# An antibody Fv against a strand and loop surface of a Uma2 family endonuclease

A glutamine, able both to donate and to accept hydrogen bonds, sits on a strand at the site examined here, with acidic residues and proline-rich loops nearby. The target is a Uma2 family endonuclease, possibly a single domain of it, and the binder is an antibody Fv. All structures and outcomes come from computational prediction and assessment of the interface, not from measurement.

Target sequence: MPHFFSDTGPKFRTYAAAGIPVYVLIDRHTKTAHCYTDPVLPGDDPTEACYQTDEKVNLGDPLPLPAPYPTLDTAPFRGD

Starting Fv: VH: EVQLVQSGAEVKKPGESLKISCKGSGYTFTSYGIHWVRQAPGQRLEWMGSIHTEFGAPAYNQKFKDRFVFSLDTSVSTAYLQISSLKAEDTAVYYCARLSFTSFDYWGQGTTVTVSS VL: DIQMTQSPSSVSASVGDRVTITCSASQGIGSYLNWYQQKPGKAPKLLIYHASYLQSGVPSRFSGSGSGTDFTLTISSLQPEDFATYYCQYNYGYPYTFGGGTKLEIK

The predicted pose of the binder on its target:
Amino acid sequence: MPHFFSDTGPKFRTYAAAGIPVYVLIDRHTKTAHCYTDPVLPGDDPTEACYQTDEKVNLGDPLPLPAPYPTLDTAPFRGD
Amino acid sequence: EVQLVQSGAEVKKPGESLKISCKGSGYTFTSYGIHWVRQAPGQRLEWMGSIHTEFGAPAYNQKFKDRFVFSLDTSVSTAYLQISSLKAEDTAVYYCARLSFTSFDYWGQGTTVTVSS
Amino acid sequence: DIQMTQSPSSVSASVGDRVTITCSASQGIGSYLNWYQQKPGKAPKLLIYHASYLQSGVPSRFSGSGSGTDFTLTISSLQPEDFATYYCQYNYGYPYTFGGGTKLEIK
């Protein structure tokens, strides 16, 4: 299963630098959900690591995930 | 509908430069990396590298880290491939493609580049 | 780097035939393999992703199987529009690599 996080945090760069292929983030501040894929490590520099693809939806909308994972229902993560 | 539209064919001489454009439409351009793929006549597809469409950070296949430059203009949802000091072996079709998750789901139509004296 | 070897390099078959194309990876790649179809003068088109998942809009006569090092693309009943070259592609990490292609010719 991909990793799920309910807060923005520093794990984006750590996971990208480690080549974790799918990183799911629930960002309650922006009220969005993200499926990050396509990790890159430019110049072999962990401080530049990032994901090149951001499949983004507003919380409450279904978030598509890559095979073999089913679409994620994000309604449970929506606050008021 | 998602589309990637590339600039037209180029005929060049060795030593010249060119810049190929790839304009995305029908989707949020900055949400998907743009990758460049080369195909020399009769040859297999070769992955050249990618560019982060929000931040403009390129990642190059080691084979293509010289003379090839990826760039963007996000205000017009366009990625660019610049080739300098053209050589005859640069004769190929150059494709841009969008990476969705782990696959190239949409491709540009290709830009044919011919380098001959 | 991961090398992808396709076989056969070409095949001739008749409309209605079952055609099988194989792709072998130089080391285990799980299911991180895509299949593309390329018709003459056209860009590649995604057929199969993650070894066995059919891309939307692709006819159900296409199927993919395999994991680890050995992968197969099958066309269950060949149609005239299936004349093309087929490429497998490794896609877990950079560099992405493509197989040498299999050219499918209709008799």

Numbering runs sequentially along each chain. Binder residues carry the label VH or VL, and unlabelled residues belong to the target. Each variant is built on and compared with the parent sequence, the best design up to that point.

## CDR-H1 and the Q52–E55 strand

VH S31H replaces a serine that forms a backbone-to-backbone hydrogen bond with D54. The predicted verdict is an impaired binder. No reliable pose emerges, though the larger ring may fit poorly beside the strand.

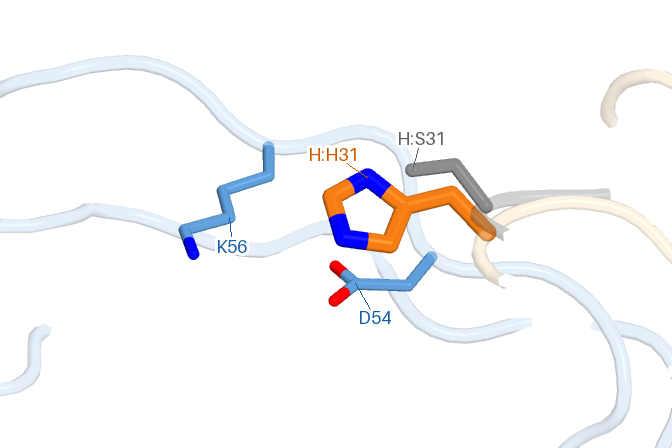
VH S31H near D54 and K56, with the old side chain in gray, the new one in orange and target residues in blue. Throughout, dashed lines are the polar contacts of just the one model drawn; a bond that most other predictions lack is treated as absent in the text.

The next variant combines VH G33N, VH I51L and VH L99G. The glycine pairs with the Q52 backbone, the isoleucine grazes Q52, and the leucine rests against D38 while its backbone bonds to T53. Affinity probably sinks far below that of the parent sequence. The complex cannot be modelled with confidence, and the loss cannot be assigned to any one substitution.

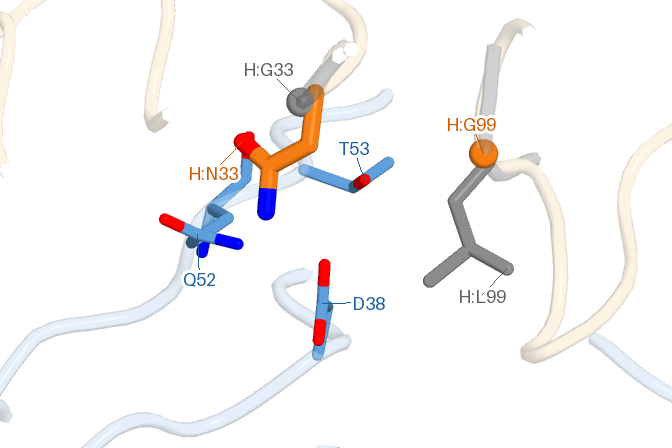
VH G33N and VH L99G with D38, Q52 and T53, laid onto the parent's pose.

VH Y32H alters a tyrosine that lies against T53 and E55 and hydrogen-bonds to E55. Versus the parent sequence, this variant is probably the weaker binder. Its placement is uncertain, but the shorter histidine may be unable to reproduce the tyrosine's contacts.

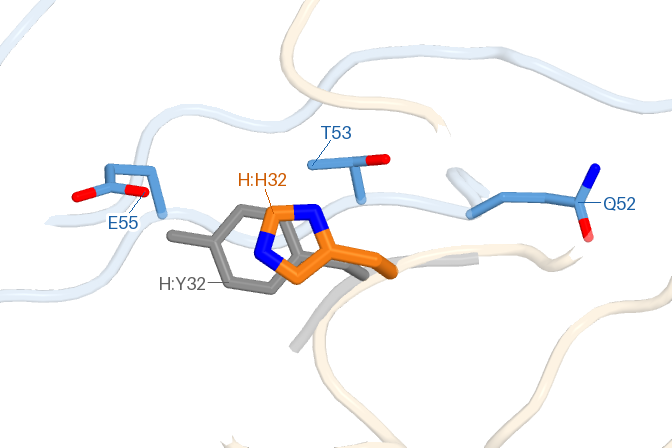
VH Y32H beside Q52, T53 and E55.

## CDR-L2 and the A67–P68 loop

VL H50W exchanges a histidine that contacts A67 alone. The substitution is predicted to tighten binding, and the variant becomes the parent sequence. Tryptophan covers both A67 and P68, and its broad ring plausibly suits these nonpolar side chains.

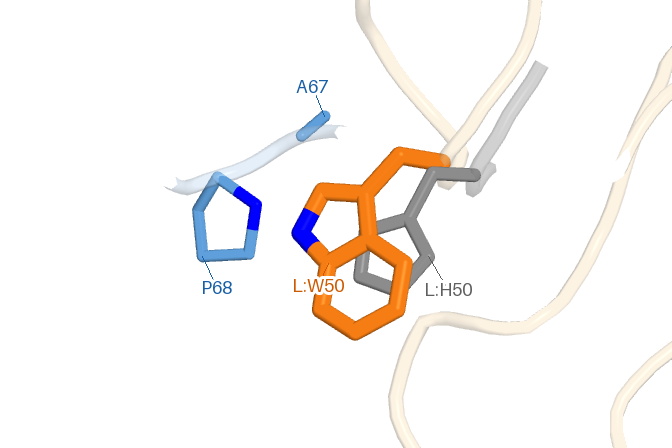
VL H50W at A67 and P68.

## VH contacts along the strand and at D38

VH L99A shortens the leucine that meets D38 and bonds through its backbone to T53. The modelled result is a severely impaired binder, with no dependable pose. Alanine could in principle keep the backbone bond, so the missing side-chain bulk is the likelier cause.

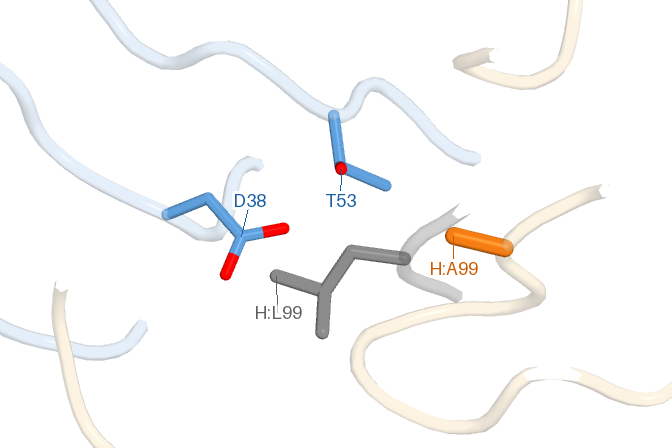
VH L99A with D38 and T53.

VH G33Q adds a long side chain to the glycine paired with Q52. Predicted affinity falls far below that of the parent sequence. No convincing complex is obtained, perhaps because the close approach of the two backbones leaves no room for glutamine.

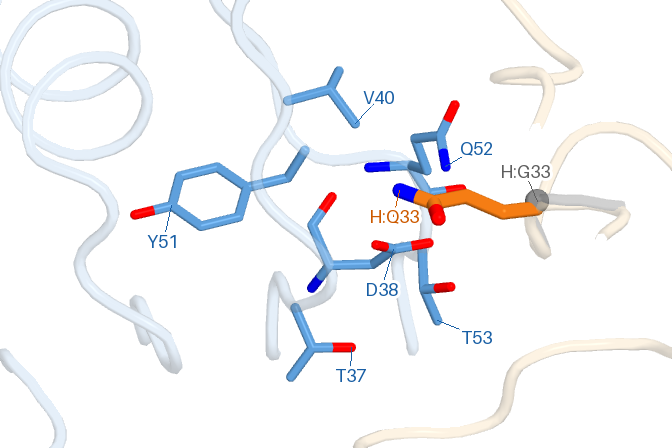
VH G33Q laid onto the parent's pose, near T37, D38, V40 and Y51–T53.

Another variant joins VH Y32H, VH P58T and VL W50H. The tyrosine contacts T53 and E55, the proline has no steady target contact, and the tryptophan covers A67 and P68. This is probably a much weaker binder than the parent sequence, and its pose is unresolved. Histidine has already compared poorly at both positions, which may account for the loss, while the effect of VH P58T is unknown.

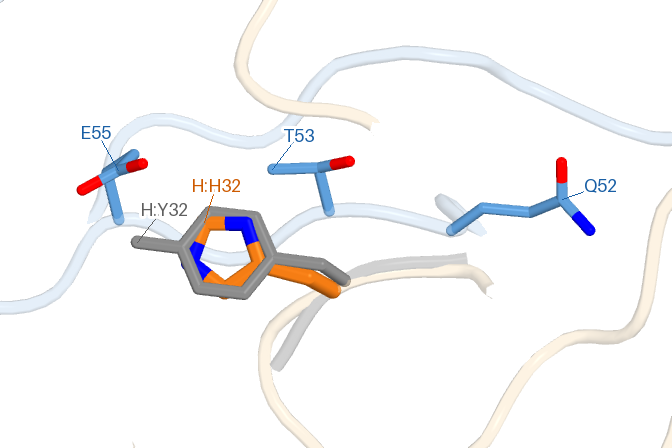
VH Y32H, from the triple variant, with Q52, T53 and E55.

VH S31G removes the side chain of the serine paired with D54. The substitution is expected to loosen binding. The backbone hydrogen bond survives, so the contacts do not explain the result, although glycine may make the loop more flexible.

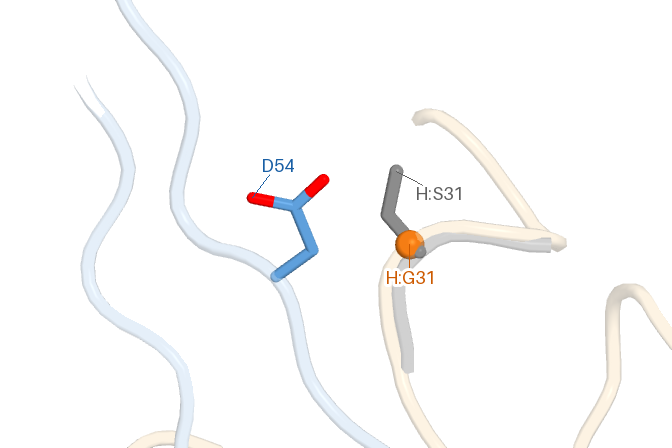
VH S31G opposite D54.

## CDR-H3 and its CDR-H1 and CDR-H2 neighbours

VH F101M replaces a phenylalanine nestled among C35, E55, P64, L65 and P66, with a backbone bond to T37. The prediction is an equivalent binder, and the substitution is not kept. Methionine retains all of these contacts except C35, and VL Y32 gains one with P21. A flexible nonpolar chain can apparently stand in for the ring.

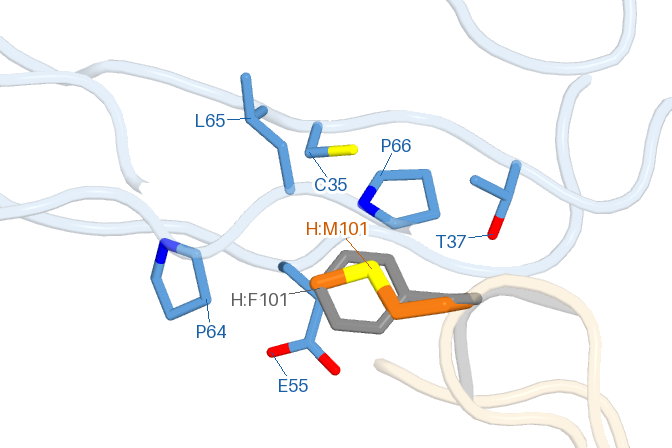
VH F101M among C35, T37, E55 and P64–P66.

VH L99I swaps the leucine at D38 and T53 for its isomer. Affinity probably stays level, and the parent sequence is unchanged. Isoleucine keeps both contacts and also touches Q52, while nearby contacts rearrange, with VH H35 switching its hydrogen bond from D38 to Q52. Set against alanine, this suggests that aliphatic bulk matters more than exact branching.

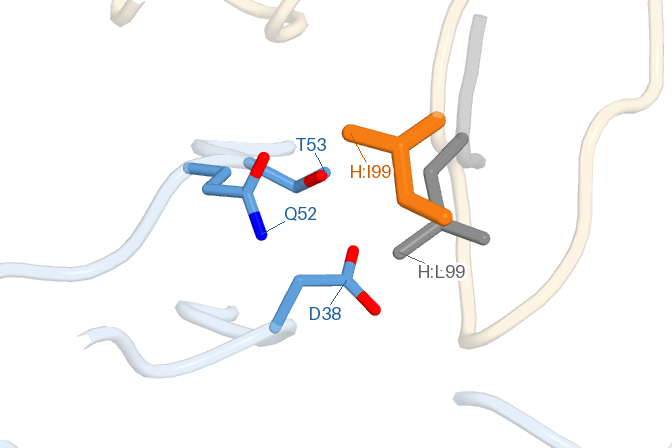
VH L99I with D38, Q52 and T53.

VH G33I, VH S50N and VH I51V together change three neighbours of Q52: the glycine bonds to its backbone, the serine also hydrogen-bonds to it, and the isoleucine brushes it. The variant is probably a far weaker binder than the parent sequence, and it cannot be placed reliably. Crowding at VH position 33 would fit the earlier results, but no substitution is isolated here.

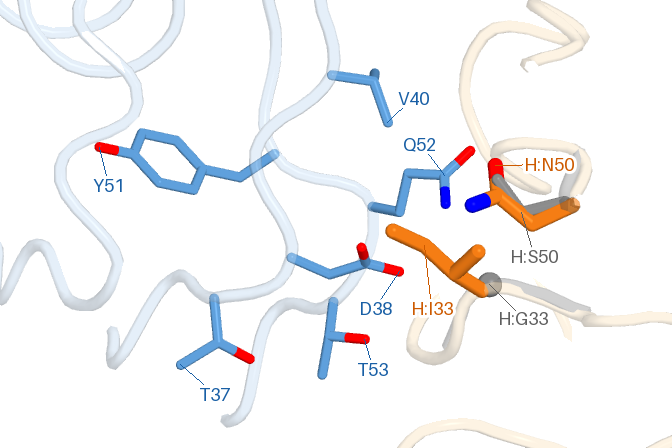
VH G33I and VH S50N laid onto the parent's pose, near T37, D38, V40 and Y51–T53.

VH T102Y enlarges a threonine with no consistent target contact. The substitution is predicted to tighten binding greatly and enters the parent sequence. Tyrosine lies against P21, T37, D38 and P39, its side chain hydrogen-bonds to the P21 backbone, and its own backbone bonds to D38. Filling this unused surface seems to outweigh the loss of the VH F101 bond to T37 and the VL Y92 contact with P21.

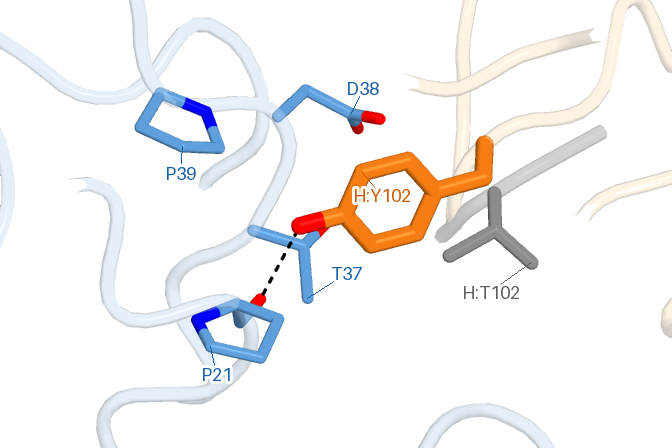
VH T102Y against P21, T37, D38 and P39.

VH Y32K puts a positive charge in place of the tyrosine that touches T53 and bonds to E55. The computed verdict is an equivalent binder, so tyrosine stays. Lysine forms a salt bridge with E55, which may only compensate for the tyrosine's lost contacts.

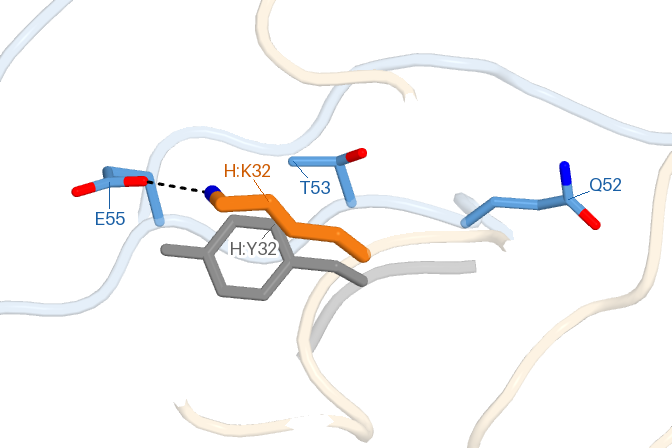
VH Y32K near Q52, T53 and E55.

VH Y102L replaces the tyrosine that spans P21 and T37–P39. Affinity probably drops below that of the parent sequence. Leucine only skims P21, V22, T37 and D38, and both hydrogen bonds disappear, although VL Y32 and VL Y92 now reach P21. Nonpolar character alone appears insufficient without the tyrosine's ring and hydroxyl.

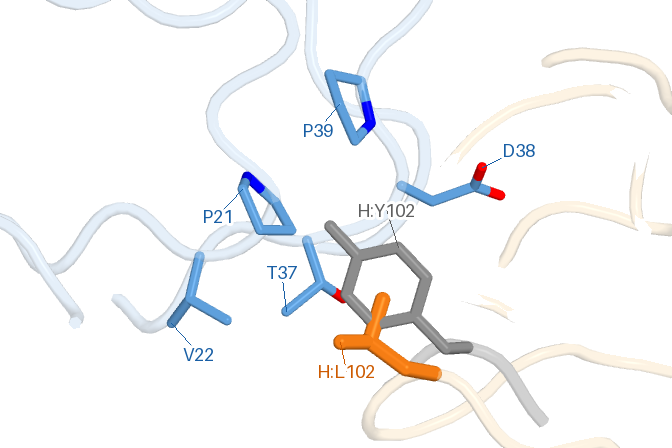
VH Y102L with P21, V22 and T37–P39.

VH Y32N, VH I51K and VH F101Y are introduced together. The tyrosine contacts T53 and E55, and the isoleucine grazes Q52. The phenylalanine now sits among C35, T37, T53, E55 and P64–P66, with a backbone bond to D38. The variant is probably the stronger binder, and all three substitutions pass into the parent sequence.

VH Y101 keeps the phenylalanine's contacts and adds a hydrogen bond to the P64 backbone. VH N32 only lightly touches Q52 and T53, and VH K51 makes no steady contact. The new bond is a plausible contributor, but the gain belongs to the set as a whole.

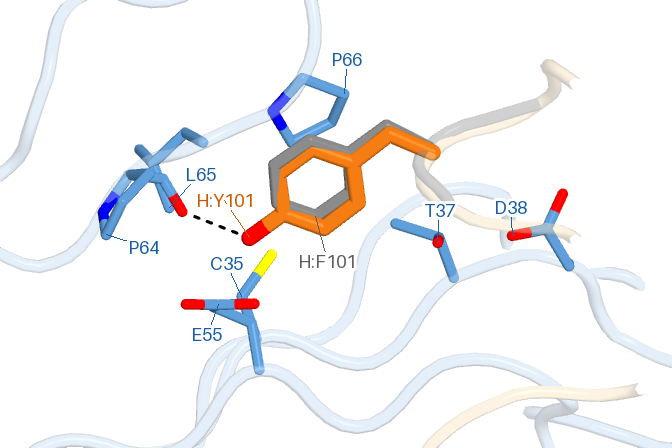
VH F101Y among C35, T37, D38, E55 and P64–P66.

VH Y101Q replaces that enclosed tyrosine, with its bonds to D38 and P64, by a polar amide. The substitution is predicted to loosen binding sharply. Glutamine hydrogen-bonds to E55 and the P64 backbone and still touches L65 and P66, but it loses C35, T37, T53 and the D38 bond. The pose shifts, and VH L99 loses its hold on Q52 and T53. Since methionine is tolerated, this pocket seems to need nonpolar bulk more than extra hydrogen bonds.

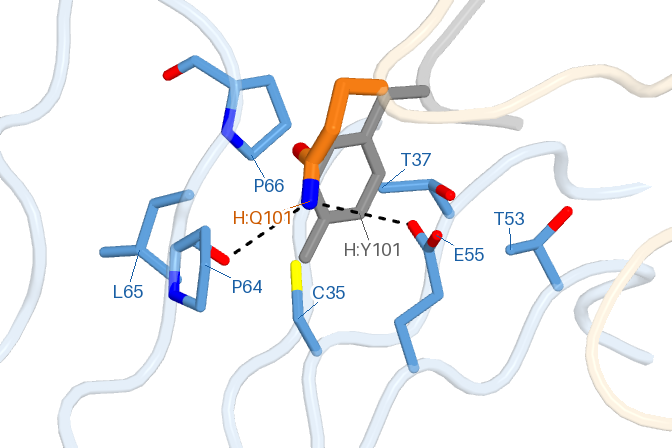
VH Y101Q with C35, T37, T53, E55 and P64–P66.

## The CDR-H1 backbone at Q52

VH N32K lengthens the asparagine that brushes Q52 and T53. The expected result is an equivalent binder, and asparagine is retained. Lysine pairs with the Q52 backbone, contacts T53 and forms a salt bridge with E55. As before, the charge pair brings no net gain, possibly because pulling both groups out of water offsets their attraction.

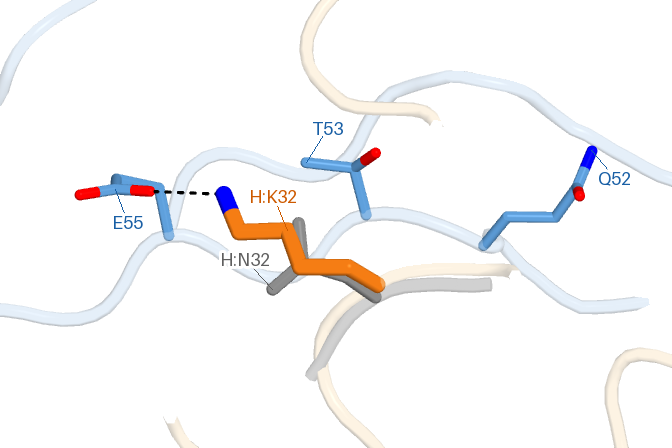
VH N32K beside Q52, T53 and E55.

VH G33S places a small polar side chain on the glycine paired with Q52. Affinity probably sinks far below that of the parent sequence. Serine keeps the backbone bond and adds a hydrogen bond and close contact with Q52. VH A57 loses P42, but VH S31 and VH F55 gain contacts, so the contacts do not explain so large a loss. The position may need glycine's small size or backbone freedom.

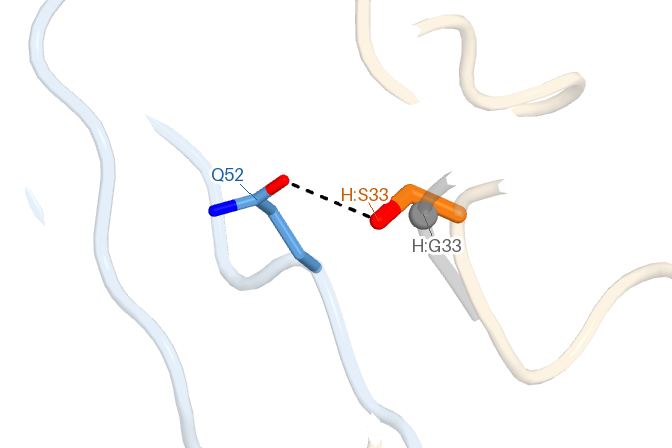
VH G33S next to Q52.

## What the target asks of a binder

The best design overall carries VH Y32N, VH I51K, VH F101Y, VH T102Y and VL H50W. It is predicted to bind far better than the starting Fv, and its interface is modelled with confidence.

Final Fv: VH: EVQLVQSGAEVKKPGESLKISCKGSGYTFTSNGIHWVRQAPGQRLEWMGSKHTEFGAPAYNQKFKDRFVFSLDTSVSTAYLQISSLKAEDTAVYYCARLSYYSFDYWGQGTTVTVSS VL: DIQMTQSPSSVSASVGDRVTITCSASQGIGSYLNWYQQKPGKAPKLLIYWASYLQSGVPSRFSGSGSGTDFTLTISSLQPEDFATYYCQYNYGYPYTFGGGTKLEIK

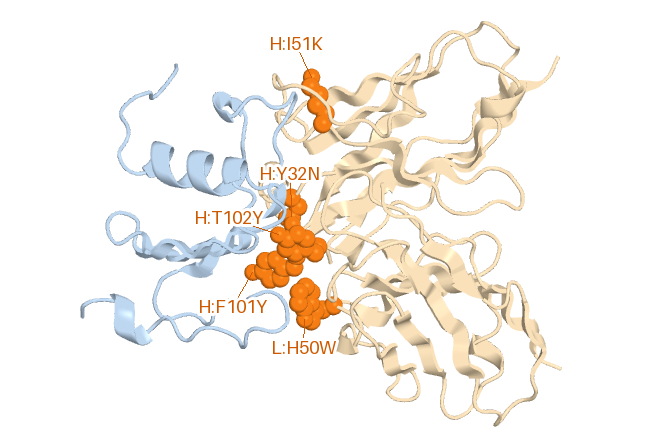
The final complex, with the target in pale blue, the binder in pale orange and side chains that differ from the start as orange spheres.

The predictions favor an interface centred on CDR-H3. VH position 101 needs a large, mostly nonpolar side chain between C35 and P64–P66: methionine matches phenylalanine, and the best design has tyrosine. VH position 102 prefers tyrosine against P21 and T37–P39, and VH position 99 takes leucine or isoleucine beside D38. At VL position 50, tryptophan is favored over A67 and P68, flanked by VL Y49 and VL Y53.

Along the strand, the models favor keeping VH S31 and VH G33, whose backbones pair with D54 and Q52, while VH H35 and VL Y94 supply further hydrogen bonds to Q52. VH position 32 is more permissive, though a salt bridge to E55 offers no predicted advantage.

The predictions argue against any side chain at VH position 33, histidine or glycine at VH 31, and histidine at VH 32. They also disfavor shrinking VH L99, placing glutamine at VH 101, and trading VH Y102 for leucine.